# Side-chain replacements in a nanobody against RuvA

A surface that mixes nonpolar and charged side chains poses two problems at once: a binder must cover the hydrocarbon while offering partners to the polar groups it takes out of water. The largely helical site considered here is such a surface. It belongs to RuvA, a subunit of the Holliday junction branch migration complex, from *Chlamydia trachomatis* serovar L2. All structures and outcomes are computed rather than measured, each effect on binding reflecting how a structure prediction model judges the interface.

Target sequence: MYEYIKGTLTHIDGSYVVIESFGIGYAIMLSERFLVDLRAFMHQEVLIYVHSVIRETEHVLYGFSSRAERECFRLLISFSGIGPKTGLSILNMFPLQELCSIARLENVKAIASVPGIGKKTAEKLMVDLKQKLPTLMPLYLEEPVVPSSTANSSFKEGIGALMNLGFSRLAADRMMTEAVKELSEEASVAELLPIALRKS

Starting nanobody: QVQLQESGGGLVQPGGSLRLSCAASGFTIRYHEFYWVRQAPEKGLEWVSTISNNGDKTYYKDSVKGRFTVSRDNAKNTLYLQMNSLKPEDAAQYYCATWSLIRGSIIYRGQGTQVTVSS

Predicted starting complex, target first:
Amino acid sequence: MYEYIKGTLTHIDGSYVVIESFGIGYAIMLSERFLVDLRAFMHQEVLIYVHSVIRETEHVLYGFSSRAERECFRLLISFSGIGPKTGLSILNMFPLQELCSIARLENVKAIASVPGIGKKTAEKLMVDLKQKLPTLMPLYLEEPVVPSSTANSSFKEGIGALMNLGFSRLAADRMMTEAVKELSEEASVAELLPIALRKS
Amino acid sequence: QVQLQESGGGLVQPGGSLRLSCAASGFTIRYHEFYWVRQAPEKGLEWVSTISNNGDKTYYKDSVKGRFTVSRDNAKNTLYLQMNSLKPEDAAQYYCATWSLIRGSIIYRGQGTQVTVSS
């Protein structure tokens, strides 16, 4: 049973990556969104959390950026009628933070928009997401796939991101300060940046 | 590999309209929240609009609300900014942008497209 695989990203395909660790190349199936984000880390060391599907004739690894995303995947595929491919499609379409918002607001239409999910299935899944998804949020904050974010790290990283986009240091600092006041010092950079942009 | 290409800018008279496009290649836009930002000569960068990954939430800077409409076409892997009732203060270089969900400091942004408003 593999919890994660840490190694060098040596190959990206249309549906999987290869992580080389101690002379072994592990093929790991990913969401398309995660594949796109991993392109920036070609030939660098990455850590990918895995879910194993083991059968008599196959061993398939599914990969995630965090433990929280993997546990969300496990929750999704535990539902009758949702297999690994459909579970990845949901996570392709919605980052974990957005999926949490969809569940909180009971936006069944958003879930039903995922290929392979009808309205009735989306309604049933929404009940489970609303009840269980909040229990995964602590894991989301603790275990990023790539360099971690902390409260101080999120503020500094957000300033860097705004400056890389083209804002001055002074503007980026003000925008991030206002975003932290609106949300909290505990918010991730992914939560802070959309809010900060609106403060420009 | 990952690229954003803005287009649709040009010269327009006050009160005119333009439709900007942002074509993405090397990834699917369906999974990313996108931003339109602009920069006028000798001025700082300014946020204009935001669209959620599935398009159900849109946000606008107050000065463009009611005149600009952001949209997306996931089948064409393209974002749009419809700009109506253009004013001289809207003249700027317009960029589309998104951030990596793995590391927030990684930015995907295009080269921009120029919007000029003059009589």
């Amino acid at each position: 049973m593999y919890e994660y695989i840490k190694g060098t990203l040596t190959h990206i395909d249309g549906s999987y990556v290869v992580i080389e660790s101690f002379g072994i190349g592990y093929a790991i199936m990913l969401s398309e969104r995660f594949l796109v984000d991993l392109r920036a880390f070609m030939h660098q060391e990455v850590l990918i959390y895995v879910h194993s599907v083991i059968r008599e004739t196959e061993h398939v690894l599914y990969g995630f950026s965090s433990r929280a995303e993997r546990e969300c995947f496990r929750l999704l595929i535990s539902f009758s009628g949702i297999g690994p491919k459909t579970g990845l499609s949901i996570l392709n379409m919605f980052p974990l933070q957005e999926l949490c918002s969809i569940a909180r607001l009971e936006n069944v239409k958003a879930i039903a928009s995922v290929p392979g999910i009808g309205k009735k299935t989306a309604e049933k899944l929404m009940v489970d997401l609303k009840q269980k998804l909040p229990t995964l949020m602590p894991l989301y904050l603790e275990e990023p796939v790539v360099p971690s974010s902390t409260a101080n790290s999120s503020f500094k990283e957000g300033i860097g991101a705004l400056m890389n986009l083209g804002f001055s240091r002074l503007a980026a600092d003000r925008m991030m300060t206002e975003a932290v006041k609106e949300l909290s010092e505990e918010a991730s950079v992914a939560e802070l940046l959309p809010i900060a942009l609106r403060k420009s | 590999q990952v690229q954003l290409q803005e287009s649709g800018g040009g010269l327009v008279q006050p009160g005119g309209s333009l439709r900007l496009s942002c074509a993405a290649s090397g990834f699917t836009i369906r999974y990313h929240e996108f931003y339109w930002v602009r920069q006028a000569p000798e001025k700082g960068l300014e946020w204009v609009s935001t669209i959620s990954n599935n398009g159900d939430k849109t946000y606008y800077k107050d000065s463009v609300k009611g005149r600009f409409t952001v949209s997306r076409d996931n089948a064409k892997n393209t974002l749009y900014l419809q700009m109506n009732s253009l004013k001289p203060e809207d003249a700027a270089q317009y960029y589309c942008a998104t951030w990596s969900l793995i590391r927030g400091s990684i930015i995907y942004r295009g080269q921009g497209t120029q919007v000029t408003v003059s009589s």

Both chains are numbered sequentially, without an antibody numbering scheme. Initially, the binder's CDR1 meets target R33, V36 and N92, its CDR3 reaches from target F34 and F41 to L193 and L197, and its framework covers target L165 and R198. Each round modifies the best design so far, called the incumbent.

## 1. N54→V + R103→V

With N54→V in CDR2 and R103→V in CDR3, the variant ranks level with the starting design, which remains the incumbent. Binder N54 only grazes target E98, whereas V54 rests on target F94. At binder position 103, valine keeps arginine's contact with target F41 and adds packing and a backbone hydrogen bond to target D37. The pose shifts, and the added contacts bring no net predicted benefit.

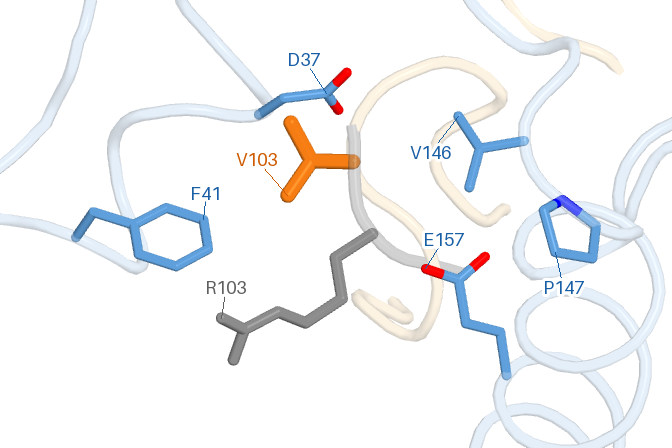
R103→V is shown with the old side chain in gray, the new one in orange, and target residues including D37, F41 and E157 in blue. Throughout, dashed lines are the polar contacts of just the one model drawn; the text counts only contacts that most of the models share.

## 2. G104→P

The CDR3 replacement G104→P outperforms the incumbent in silico and is carried forward. Glycine's backbone hydrogen bond to target E157 gives way to proline packing against target V189 and A190, while binder Y31 gains a hydrogen bond to target N92. The benefit plausibly comes from covering a nonpolar patch that glycine has no side chain to reach. Proline may also restrain the loop.

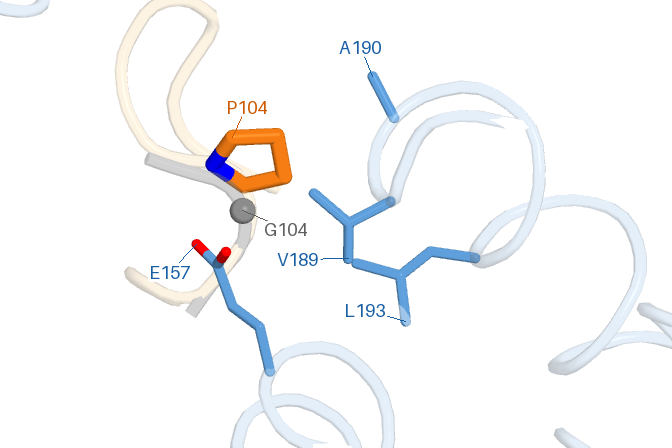
G104→P is shown beside target E157, V189, A190 and L193.

## 3. I102→Y + I106→K

Combining I102→Y + I106→K in CDR3 gives a poorer predicted binder, and the incumbent stays. Binder I102 had packed against target F34, D37 and L38, and binder I106 against target F41. In the shifted pose, neither new residue holds a stable contact. Losing both nonpolar footholds may explain the decline, but the pair does not reveal which replacement is responsible.

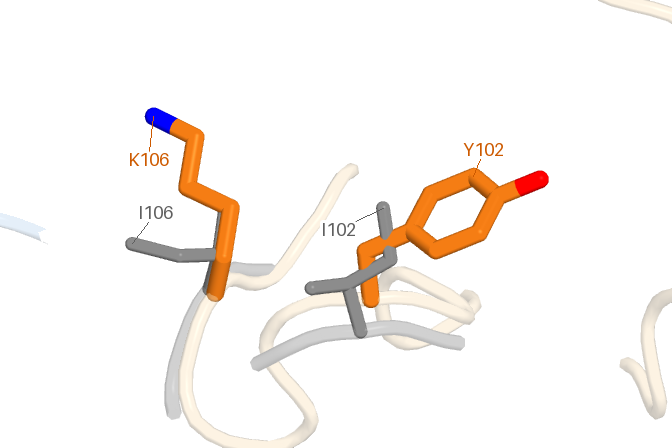
I102→Y + I106→K is shown with the old binder superposed on the new pose and no target residue near enough to draw.

## 4. W99→M + P104→I

The CDR3 pair W99→M + P104→I ranks lower and is set aside. The broad indole of binder W99 spans target A161, L162, L165 and L193, of which methionine retains only L193. Isoleucine preserves proline's contacts with target V189 and A190, so the lost tryptophan is the likelier cause, although it is not tested alone.

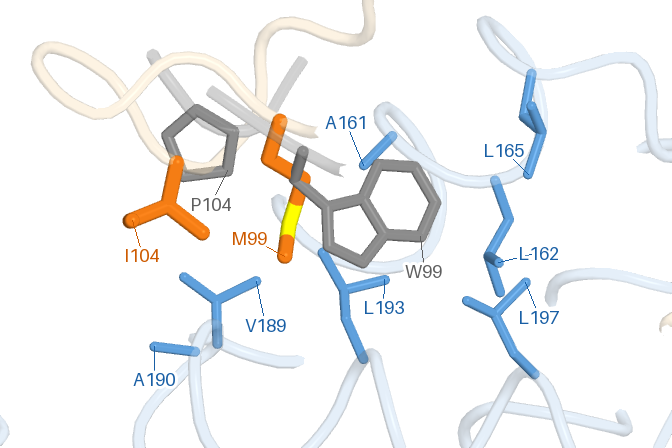
W99→M + P104→I is shown among target residues including L162, L165, V189 and L193.

## 5. H32→N + S105→G

With H32→N in CDR1 and S105→G in CDR3, the design ranks far lower and is discarded. In the incumbent, binder H32 lightly brushes target V36 and D37, and binder S105 lies against target E157. The variant cannot be placed reliably on the target, so there are no new contacts to explain the large decline.

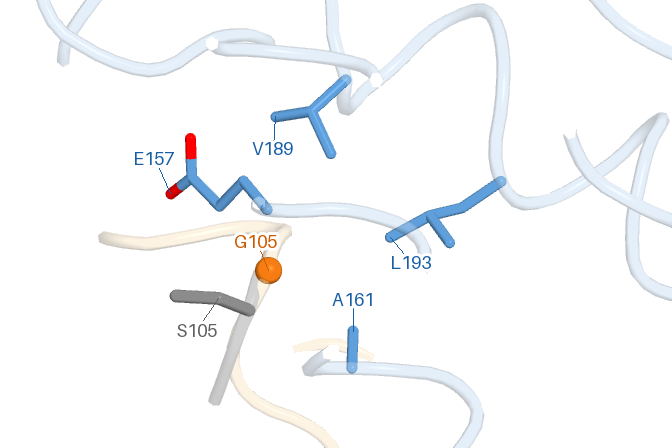
S105→G is shown near target E157, A161, V189 and L193, with the old binder superposed on the new pose.

## 6. S100→P

On its own, S100→P in CDR3 underperforms in silico and is not kept. Serine makes only glancing contact with target D37 and F41, while proline packs against D37. CDR1 contacts also rearrange: binder F27 moves from target V36 to R39, and binder Y31 loses its packing on target R33 and its hydrogen bond to target N92. Proline's constrained backbone may therefore cost more elsewhere than it gains locally.

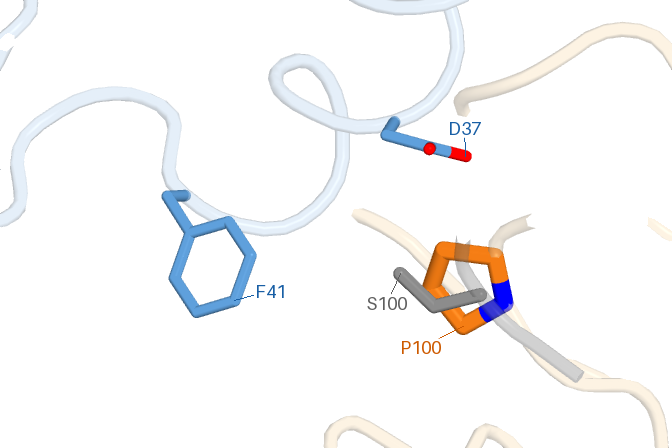
S100→P is shown beside target D37 and F41.

## 7. I102→N + P104→M

The CDR3 replacements I102→N + P104→M leave the ranking essentially unchanged, so the incumbent stands. In a shifted pose, asparagine trades isoleucine's contacts for packing on target V46 and a hydrogen bond to the backbone of target E45. Methionine covers target V189 and A190, as proline does, and extends to L193. These gains may offset the losses, suggesting that binder position 104 can accommodate other nonpolar side chains.

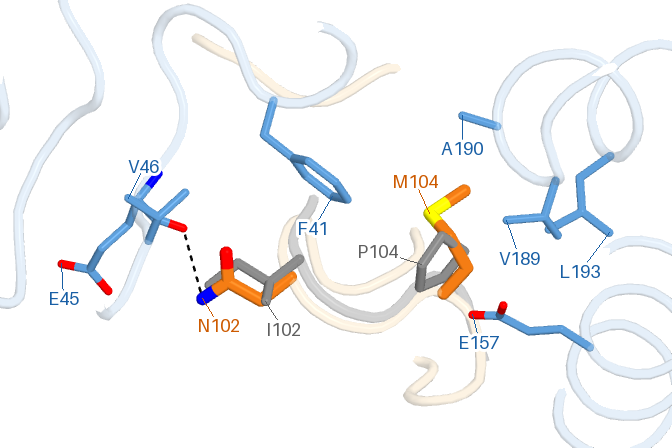
I102→N + P104→M is shown near target residues including E45, V46, V189 and L193, with the old binder superposed on the new pose.

## 8. T28→S + S105→G

Pairing T28→S in CDR1 with S105→G in CDR3 yields a poorer predicted binder, which is dropped. Binder T28 had rested on target V36 and binder S105 on target E157, but their smaller successors only skim the surface. The pose shifts, bringing the CDR1 backbone to target Y49 and R67. Either loss of packing, or glycine's added flexibility, could contribute.

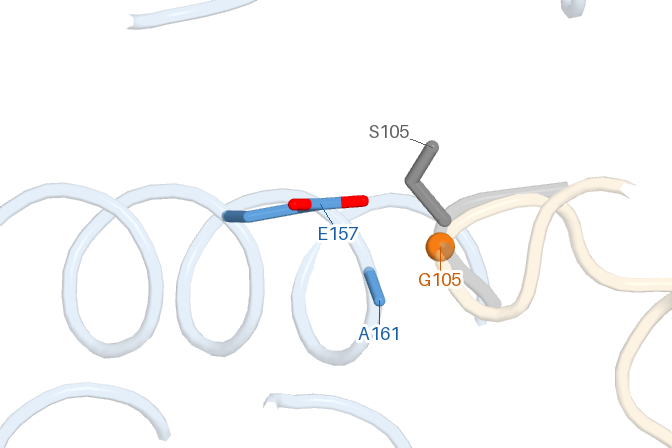
S105→G is shown near target E157 and A161, with the old binder superposed on the new pose.

## 9. I102→Y + I107→A

The CDR3 variant I102→Y + I107→A ranks higher and becomes the incumbent. Tyrosine retains isoleucine's packing on target F34 and L38, adds F41 and V46, and hydrogen-bonds to the backbone of target L47. A ring tipped with a hydroxyl seems suited to this nonpolar patch with a polar edge. Alanine gives up target A161 but still touches N164 and L165.

The same tyrosine finds no stable partner in round 3, so its value appears to depend on its neighbours. The improvement belongs to the pair.

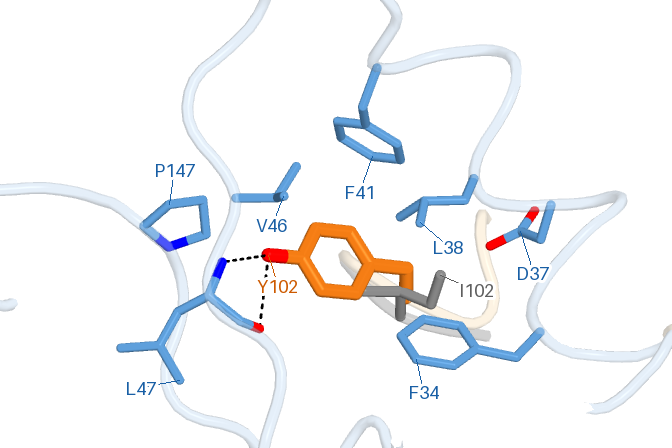
I102→Y is shown among target residues including F34, L38, F41, V46 and L47.

## 10. W99→L + A107→I

Introducing W99→L + A107→I in CDR3 produces a design that underperforms in silico and is not retained. Binder W99 now hydrogen-bonds to the backbone of target A161 and covers the surrounding leucines, whereas L99 reaches only target L193 and P194. The restored isoleucine regains target A161 but loses N164. As in round 4, a smaller aliphatic side chain seems unable to stand in for the indole, though position 107 may share the cost.

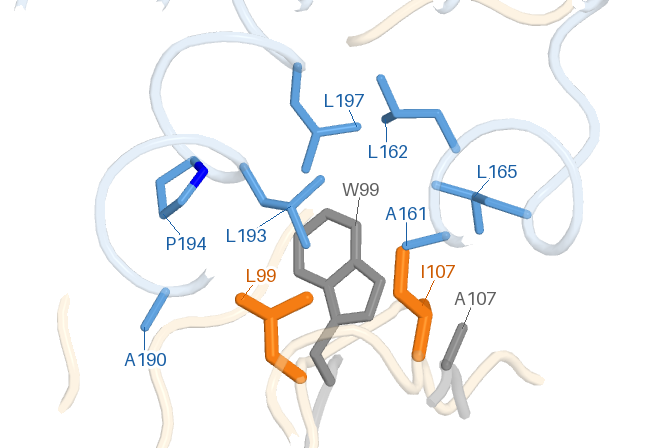
W99→L + A107→I is shown among target residues including A161, L165, L193 and P194.

## 11. N54→S + I106→K

With N54→S in CDR2 and I106→K in CDR3, the design is a better predicted binder, and both replacements are kept. Binder position 54 has no persistent target contact before or after. Lysine lies against target F41 as isoleucine did, presumably through its methylene chain. Elsewhere, binder L45 regains target L165 and binder A107 adds a backbone hydrogen bond to target N164, while other contacts lapse.

The local contacts do not explain the improvement. Notably, Y102 and K106, unfavourable together in round 3, now coexist in a binder that also carries A107 and S54.

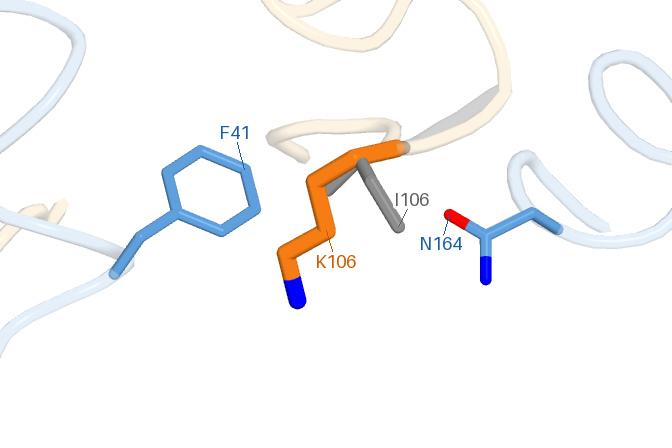
I106→K is shown beside target F41 and N164.

## 12. Y102→F + S105→G

The CDR3 pair Y102→F + S105→G probably ranks lower, and the incumbent is retained. Phenylalanine lacks the hydroxyl available for bonding to the backbone of target L47, and in the shifted pose it leaves target L38, F41 and V46 for S65, E69 and Q97. Glycine reduces serine's packing on target A161 to a faint touch. The tyrosine hydroxyl may help locate the loop, but the accompanying glycine confounds that reading.

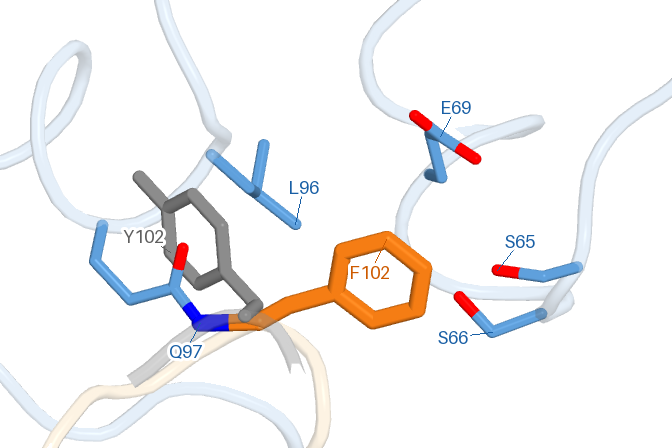
Y102→F is shown near target residues including S65, E69 and Q97, with the old binder superposed on the new pose.

## 13. Y31→R + L101→S

A design carrying Y31→R in CDR1 and L101→S in CDR3 underperforms in silico and is set aside. Binder Y31 had hydrogen-bonded to target E32 and N92, and both original residues had packed against target R33. The pose moves, and neither new residue engages the target consistently. Arginine may be unwelcome beside the like charge of target R33, while serine lacks leucine's packing surface.

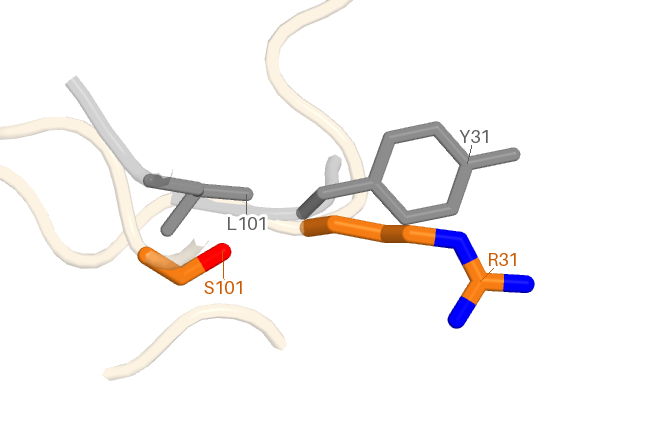
Y31→R + L101→S is shown with the old binder superposed on the new pose and no target residue within drawing distance.

## 14. F27→V + Y31→D

The CDR1 replacements F27→V + Y31→D make a poorer predicted binder and are not adopted. As the pose shifts, valine loses phenylalanine's contact with target V36, and aspartate keeps none of tyrosine's partners. Repulsion from target E32 is possible. However, both charges tried at binder position 31 disengage, so loss of the phenol ring is the simpler inference, although neither round isolates it.

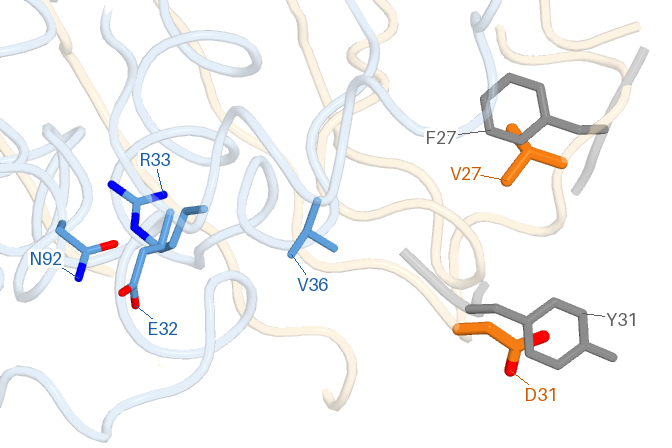
F27→V + Y31→D is shown beside target E32, R33, V36 and N92.

## 15. Y35→I

The single CDR1 replacement Y35→I ranks far lower, leaving the incumbent in place. Isoleucine keeps tyrosine's contact with target L197 and adds L165, so local contacts do not account for the decline. The pose shifts, however, and binder W99, S100 and L101 lose interactions with target L162, D37 and R33, respectively. The tyrosine may support the arrangement of CDR3 in a way that a β-branched side chain cannot.

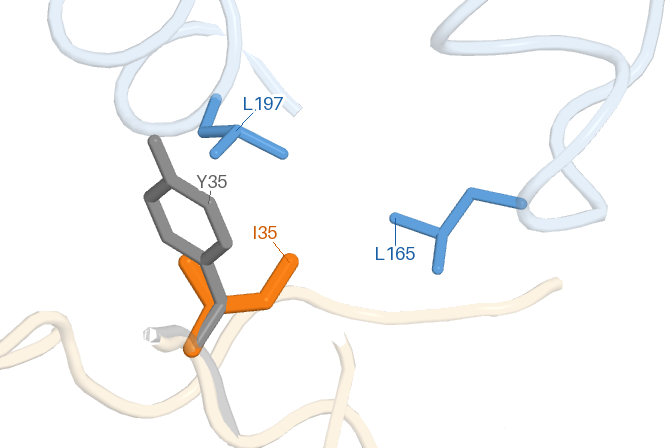
Y35→I is shown near target L165 and L197, with the old binder superposed on the new pose.

## The resulting design and the preferences of the site

The best design is the incumbent from round 11, carrying N54→S + I102→Y + G104→P + I106→K + I107→A. It ranks far higher than the starting nanobody, and its interface is predicted with moderate confidence.

Final nanobody: QVQLQESGGGLVQPGGSLRLSCAASGFTIRYHEFYWVRQAPEKGLEWVSTISNSGDKTYYKDSVKGRFTVSRDNAKNTLYLQMNSLKPEDAAQYYCATWSLYRPSKAYRGQGTQVTVSS

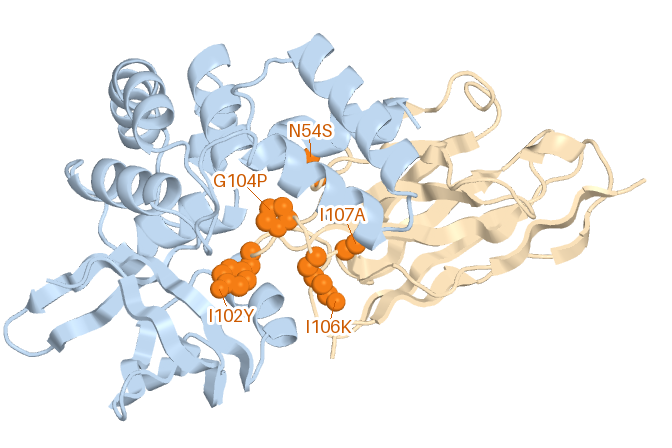
The final complex is shown with the target in pale blue, the binder in pale orange, and side chains that differ from the start as orange spheres.

The predictions favor aromatic side chains that combine packing with hydrogen bonding. Binder W99 covers the target's leucine-rich surface around L165 and L193, Y102 meets target L38, F41 and the L47 backbone, and Y31 links target E32 and N92. Evidence for these three comes from paired replacements. Single replacements support tyrosine over isoleucine at binder position 35, and proline over glycine at 104, where a nonpolar side chain reaches target V189.

Binder framework residues L45, W47 and R109 extend the interface around target L165 and L197, though they remain untested. Binder S54, K106 and A107 are favored only in the combinations examined. The predictions argue against proline at binder position 100 and, less directly, against smaller aliphatic residues at 99, a charge at 31, and glycine at 105.